The target is the hydrogenase assembly protein HupF from Ktedonobacterales: MSKQQCHRNDEHCITCSDEAWPGRILTIDSEAGLAIVQAEQADEEAEVDITLLDQIEPGTQVLVHGGVAISTLEDVLE

The starting binder is an antibody Fv: VH: EVQLVQSGAEVKKPGSSVKVSCKASGYTVSNYETHWVRQAPGQSLEWIGYIFAFLGLIDYNQKFKNRATLTVDNPTNTAYMELSSLRSEDTAFYYCVNERNLIDYWGQGTLVTVSS VL: DIQLTQSPSTLSASVGDRVTITCRASESISYSRDSLITWFQQKPGKAPKLLMYALSILASGVPSRFSGSGSGTEFTLTISSLQPDDFATYYCQQNRNSRWSFGQGTKVEVK

The predicted pose of the binder on its target:
């Protein structure tokens, strides 16, 4: 599985930001505890650690911080 | 339960504007994506755009970007789609769609008829 | 933007037939060998109804005779044994970056 990663010093890269960013899960590797996540605000993807979340599926919207999915958007908003 | 109730049918003249409302119940409309889709009678589905008000995200199909405006009114929990400079080919059913993690709920549709 | 083309545009079938509808994308929508294609069913005078999402996940209440598959630019919806309730128009949809595209539809009709 190939992934796109944001390079250091790319000031316009949402997925490399120190701020949390919203994304949508595209694919899940359950054994590795990883997912490819599409940023909601840009045509960017990142590999994200999903081990903090249970029972998510492709299409789930998440909040990502520091390369980790820290919550689903549904949980944050509701 | 999630429910989307749209405003009633409208008859419009060419060159005018229409604003279709979509009142949501069972959820907070600004917290999810609201998409707008239209379908001319006997034709296929056509995406107009979406708004995710909490995240400040709005995007449009290129075809409509200069004529369509999507908004959300939080106090009334209502989404709006306004289409300006109407033409006869804009005659269609207009749907609002609440999308939640690829699962979607459709309003009942609003027929907009554009004729002289 | 990604354009979707369905085939056939119209399909005549009998109850019990196996029905396959194809959706072809103008560019690949597979990000890591998985695809986020959605299928809708629409009957006359009604709004489209969600049938299947994330390529192959059935929406609530949708019977198991419906299945989805595909990758890259070609995706299929299959009805293993057509039932009277299945005569309808079917649309595929993609949602990359929350920008939606629909196929032009496939009408499944009697005979």
């Amino acid at each position: 599985m190939s992934k796109q990663q944001c390079h250091r010093n790319d000031e316009h890269c949402i997925t490399c930001s120190d701020e949390a960013w919203p994304g949508r899960i595209l694919t899940i590797d359950s054994e590795a505890g990883l997912a490819i996540v599409q940023a909601e605000q840009a045509d960017e993807e990142a590999e994200v650690d999903i081990t903090l979340l249970d029972q998510i599926e492709p299409g789930t919207q998440v909040l990502v911080h520091g390369g980790v999915a820290i919550s689903t958007l549904e949980d944050v908003l509701e | 339960e999630v429910q989307l109730v749209q405003s009633g049918a409208e008859v419009k003249k060419p060159g005018s504007s229409v604003k279709v409302s979509c009142k949501a119940s069972g959820y907070t409309v600004s917290n999810y994506e609201t998409h707008w889709v239209r379908q001319a009678p006997g034709q296929s589905l056509e995406w107009i755009g979406y708004i995710f008000a909490f995240l400040g995200l709005i995007d449009y199909n290129q075809k409509f970007k200069n004529r369509a405006t999507l908004t959300v009114d939080n106090p009334t929990n209502t989404a709006y789609m306004e289409l300006s400079s109407l033409r006869s080919e804009d005659t269609a059913f207009y749907y609002c769609v609440n999308e939640r993690n690829l699962i979607d709920y459709w309003g009942q549709g609003t027929l907009v008829t554009v004729s002289s | 933007d990604i354009q979707l083309t369905q085939s056939p545009s119209t399909l005549s079938a009998s109850v019990g037939d196996r029905v396959t509808i194809t959706c072809r994308a103008s560019e690949s929508i597979s990000y890591s060998r998985d695809s986020l294609i959605t299928w809708f069913q629409q009957k006359p005078g009604k709004a489209p109804k969600l049938l299947m999402y994330a390529l192959s996940i059935l929406a609530s209440g949708v019977p198991s005779r419906f299945s989805g598959s595909g990758s890259g630019t070609e995706f299929t919806l299959t009805i293993s044994s057509l039932q009277p309730d299945d005569f309808a128009t079917y649309y595929c949809q993609q949602n990359r970056n929350s920008r939606w595209s629909f196929g032009q539809g496939t009408k499944v009709e009697v005979k």

The site spans strands bearing R24, L26, Q38, E45 and Q61, acidic loops around E40–D43 and E57, and helical residues L73, E74 and L77. Target residues have no prefix, while H: and L: mark the binder's heavy and light chains, each numbered sequentially. All structures and binding changes here are computed, not measured. Each trial mutates the parent sequence, the best design so far.

Problem 1. H:N101, in CDR-H3, rests against T60 and hydrogen-bonds to the Q61 backbone. Does N to L at position H:101 sacrifice binding strength?

Solution. Yes, predicted strength drops sharply, and no reliable pose emerges. Leucine's side chain cannot form that hydrogen bond, a likely cause.

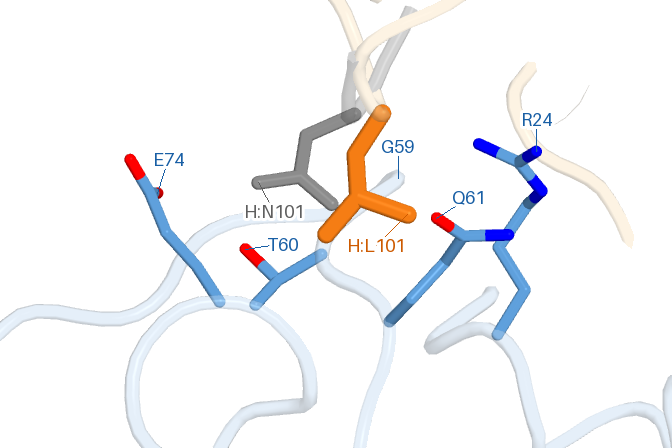
N to L at H:101 near T60 and Q61, with the old side chain gray, the new orange and target residues blue. Here and below, any dashes link polar atoms that lie close in one sampled model; the description keeps to bonds found in a majority of the models.

Problem 2. L:R96, in CDR-L3, forms a salt bridge with D43. What happens to affinity with R to Y at position L:96?

Solution. Predicted affinity rises greatly, and this becomes the parent sequence. Tyrosine hydrogen-bonds to D43, while H:Y50 and the H:I58 backbone gain bonds to Q41. The ring may seat this loop better than flexible arginine does.

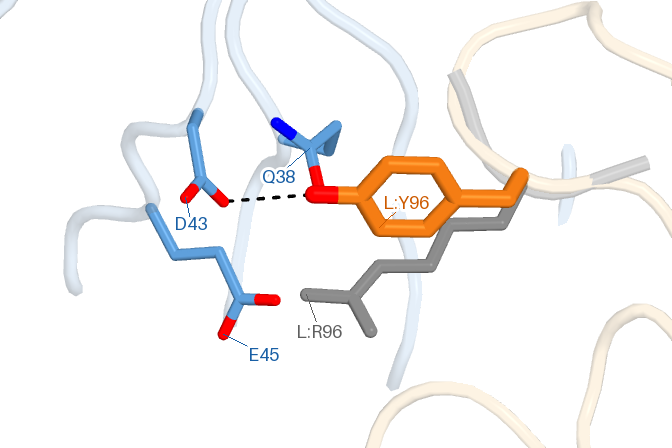
R to Y at L:96, with Q38, D43 and E45.

Problem 3. H:L102, in CDR-H3, lies against G59. Say we engineer L to G at position H:102. Gain, loss, or no real change?

Solution. A large predicted loss. Glycine makes no lasting contact, probably leaving a gap and loosening the loop.

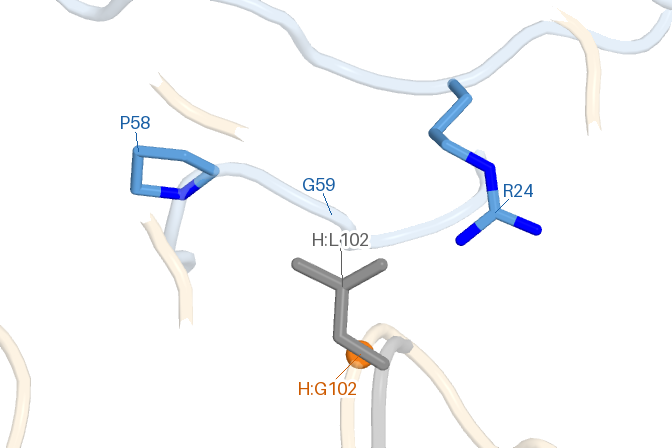
L to G at H:102, with R24, P58 and G59.

Problem 4. L:D34, in CDR-L1, has no stable target contact. Does the variant with D to T at position L:34 outperform the parent sequence?

Solution. Yes, it is predicted to bind better and is carried forward. Threonine nestles against L26 and T27. Its methyl group plausibly suits this patch, and an acidic target may welcome the lost negative charge.

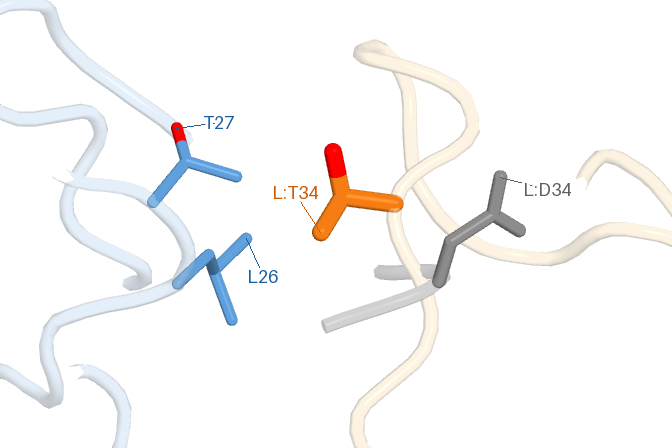
D to T at L:34, with L26 and T27.

Problem 5. H:N31, in CDR-H1, touches L77, and H:F52, in CDR-H2, covers L73 and L77. Do N to D at position H:31 and F to L at position H:52 together sacrifice strength?

Solution. Yes, heavily, in the prediction. H:D31 still touches L77, but H:L52 leaves both leucines and only grazes Q61. Lost aromatic packing may matter, though the mutations cannot be separated.

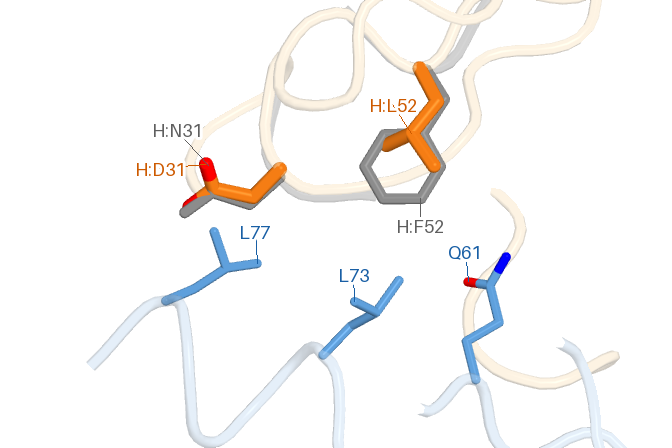
N to D at H:31 and F to L at H:52, with Q61, L73 and L77.

Problem 6. H:L102 sits against G59. What happens to affinity with L to E at position H:102?

Solution. Predicted affinity falls. Glutamate lands near E57, where like charges probably repel. Together with the glycine result, this suggests a need for nonpolar bulk.

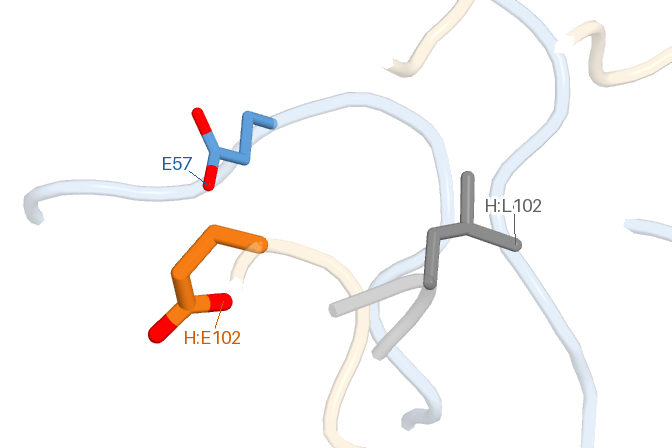
L to E at H:102, with E57.

Problem 7. L:S30, in CDR-L1, hydrogen-bonds to E45. Say we engineer S to I at position L:30. Gain, loss, or no real change?

Solution. No real change is predicted, so the parent sequence stays. Isoleucine holds no target contact, and the salt bridge from H:R100 to E74 also disappears. Neither lost interaction seems essential.

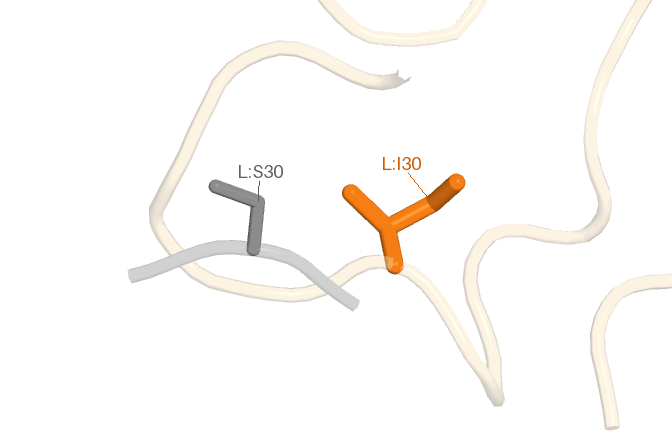
S to I at L:30, with no target residue near enough to draw.

Problem 8. L:Y31, in CDR-L1, leans on E45 and bonds to it through its backbone. L:S98, in CDR-L3, hydrogen-bonds to R24. Does the variant with Y to D at position L:31 and S to G at position L:98 outperform the parent sequence?

Solution. No, it is predicted to underperform. Both positions lose touch with the target, although L:R33 gains a salt bridge to E45. Either mutation could be responsible.

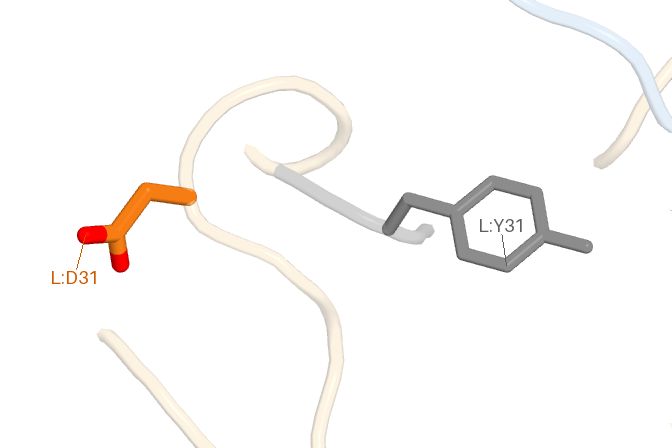
Y to D at L:31, with no target residue near enough to draw.

Problem 9. H:F52 contacts L73 and L77, and L:A54, in CDR-L2, contacts P58. Do F to E at position H:52 and A to E at position L:54 together sacrifice strength?

Solution. Yes, predicted strength falls steeply, and the pose is uncertain. Both mutations put charge where nonpolar groups met, so either or both may be at fault.

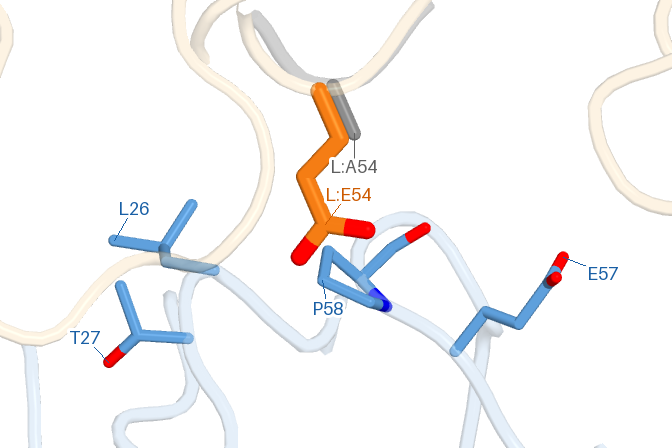
A to E at L:54, with L26, T27, E57 and P58.

Problem 10. L:A54 rests on P58. What happens to affinity with A to G at position L:54 alone?

Solution. Predicted affinity falls. Glycine loses the P58 contact, suggesting that even a methyl group packs usefully against proline's ring.

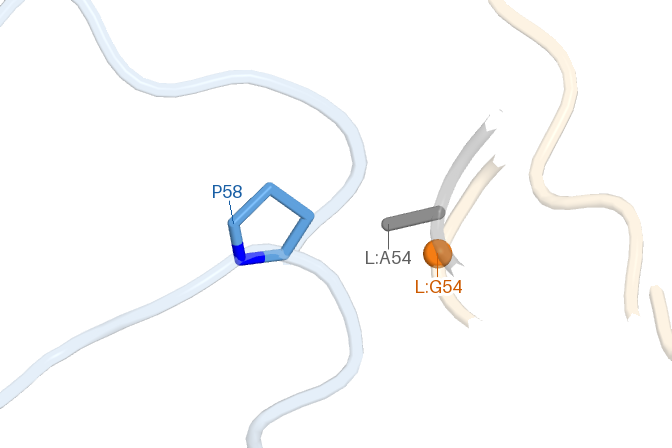
A to G at L:54, with P58.

Problem 11. H:F52 lies across L73 and L77. Say we engineer F to D at position H:52. Gain, loss, or no real change?

Solution. A large predicted loss, with no dependable pose. This mutation isolates the position: a short, charged side chain apparently cannot replace a ring against the helix's leucines.

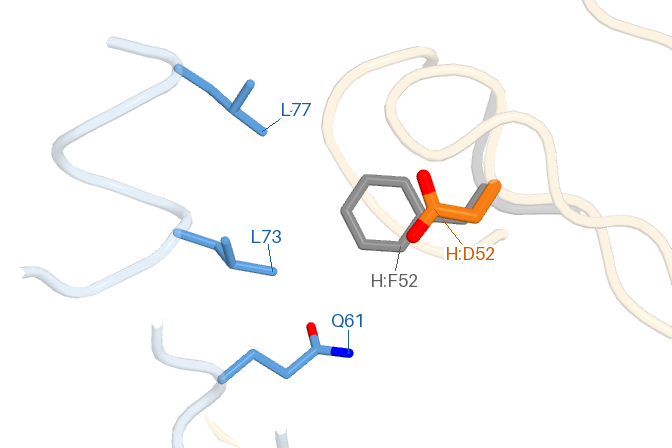
F to D at H:52, with Q61, L73 and L77.

Problem 12. H:R100, in CDR-H3, pairs with E74. L:N97, in CDR-L3, touches Q38 and hydrogen-bonds to the backbone of Q41 and A42. Does the variant with R to Y at position H:100 and N to S at position L:97 outperform the parent sequence?

Solution. No, it is predicted to do far worse and cannot be placed with confidence. Tyrosine lacks the charge, and serine may be too short to reach the backbone, but their separate effects are unknown.

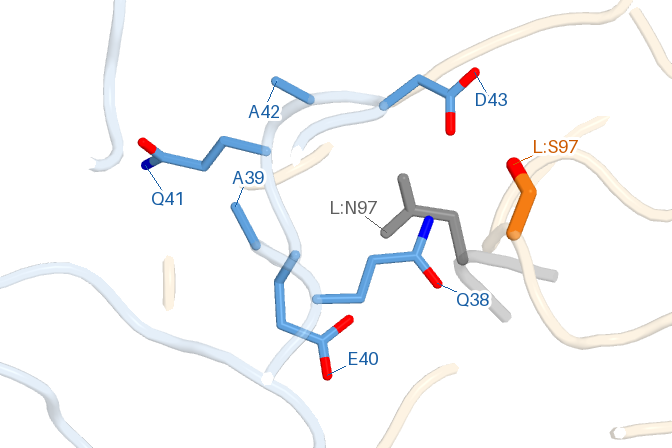
N to S at L:97, with the stretch from Q38 to D43.

Problem 13. H:F52 meets L73 and L77, while H:L57, also in CDR-H2, meets Q41. Do F to N at position H:52 and L to A at position H:57 together sacrifice strength?

Solution. Yes, predicted strength declines. H:A57 still touches Q41, but H:N52 makes no persistent contact. H:Y32 and H:L55 take up contacts with the leucines, perhaps cushioning the loss. Neither mutation can be blamed alone.

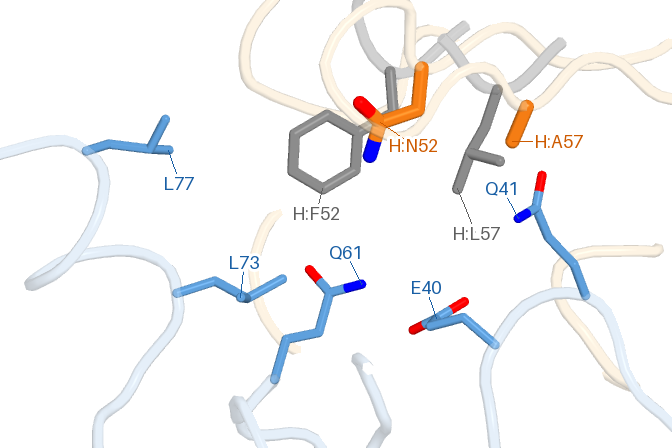
F to N at H:52 and L to A at H:57, with Q41, L73 and L77.

Problem 14. H:N101 touches T60 and bonds to the Q61 backbone. What happens to affinity with N to K at position H:101?

Solution. Predicted affinity falls. Lysine forms a salt bridge with E74 but gives up asparagine's contacts. As with leucine, the missing backbone bond is a likely cost.

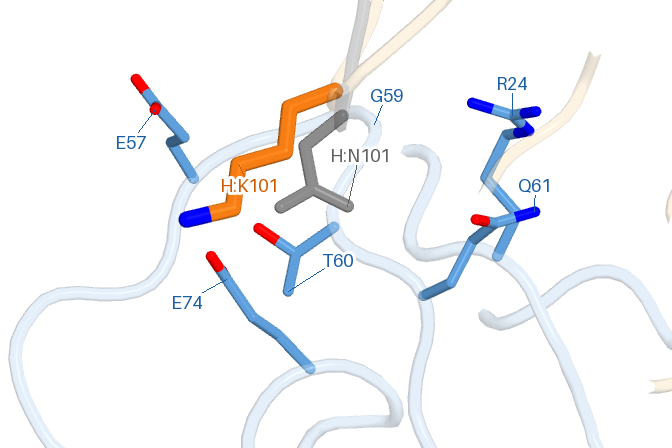
N to K at H:101, with T60, Q61 and E74.

Problem 15. The framework residue L:Y53 lies against E57 and hydrogen-bonds to it. Say we engineer Y to W at position L:53. Gain, loss, or no real change?

Solution. A predicted loss. Tryptophan keeps the packing but not the hydrogen bond, so tyrosine's hydroxyl probably matters.

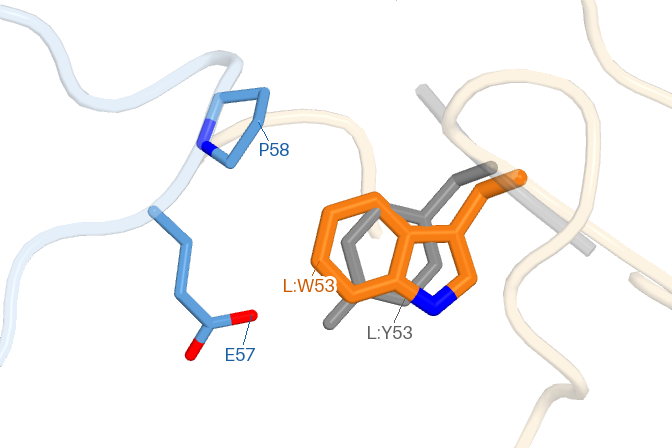
Y to W at L:53, with E57 and P58.

Problem 16. H:N101 still contacts T60 and the Q61 backbone in the parent sequence, which carries L:Y96 and L:T34. Does the variant with N to L at position H:101 outperform it?

Solution. No, predicted binding is far weaker, again without a trustworthy pose. The light-chain gains apparently cannot make up for this asparagine.

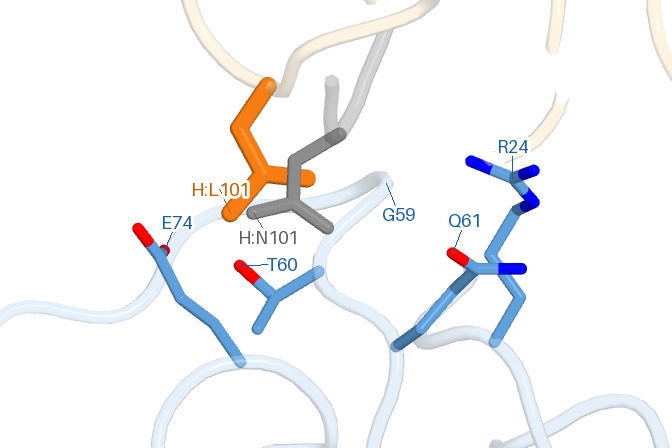
N to L at H:101, with G59, T60 and Q61.

Problem 17. In CDR-H2, H:L57 touches Q41, and H:I58 has no stable contact. Do L to F at position H:57 and I to F at position H:58 together sacrifice strength?

Solution. No, predicted strength improves, and both mutations are kept. H:F57 spreads across P22, E40 and Q41, while H:F58 merely brushes Q41. The broader packing at H:57 is a plausible reason, though neither mutation is tested alone.

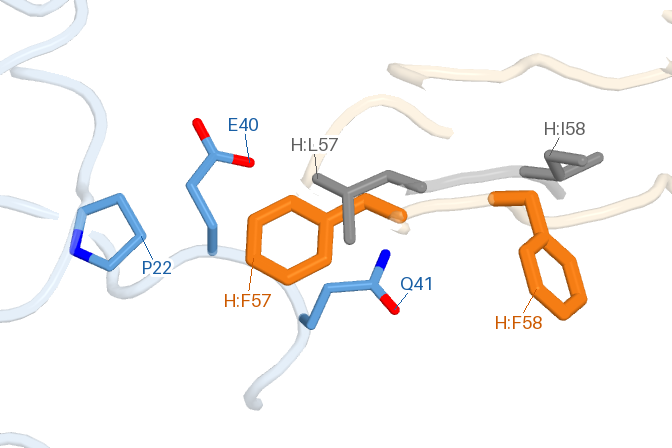
L to F at H:57 and I to F at H:58, with P22, E40 and Q41.

The best design overall carries L:Y96, L:T34, H:F57 and H:F58, and is predicted to bind far better than the start, with a confidently modelled interface: VH: EVQLVQSGAEVKKPGSSVKVSCKASGYTVSNYETHWVRQAPGQSLEWIGYIFAFLGFFDYNQKFKNRATLTVDNPTNTAYMELSSLRSEDTAFYYCVNERNLIDYWGQGTLVTVSS VL: DIQLTQSPSTLSASVGDRVTITCRASESISYSRTSLITWFQQKPGKAPKLLMYALSILASGVPSRFSGSGSGTEFTLTISSLQPDDFATYYCQQNYNSRWSFGQGTKVEVK

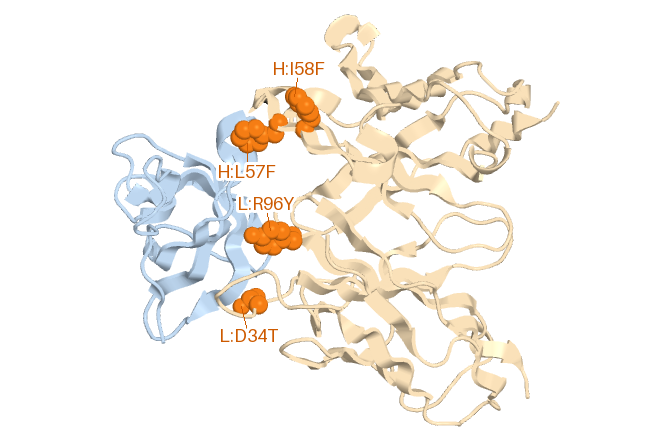
The final complex, with the target pale blue, the binder pale orange and mutated side chains as orange spheres.

The predictions favor nonpolar packing combined with well-placed, neutral hydrogen-bond donors. For packing, they prefer phenylalanine at H:52 against the helix, leucine at H:102 against G59, alanine at L:54 against P58, threonine at L:34 against L26 and T27, and the phenylalanine pair at H:57 and H:58. For hydrogen bonds, they prefer asparagine at H:101 for the Q61 backbone, and tyrosines at L:96 and L:53 for D43 and E57. L:N97 bonds to the loop backbone around Q41, and H:E33 and H:E99 pair with R24, though none is tested alone. L:30 appears tolerant.

The predictions disfavor new acids at H:52 or H:102 and glycine in place of a packing side chain. Although the target is acidic, a salt bridge is no guarantee of a predicted gain: lysine at H:101 and arginine at L:96 both rank below neutral alternatives.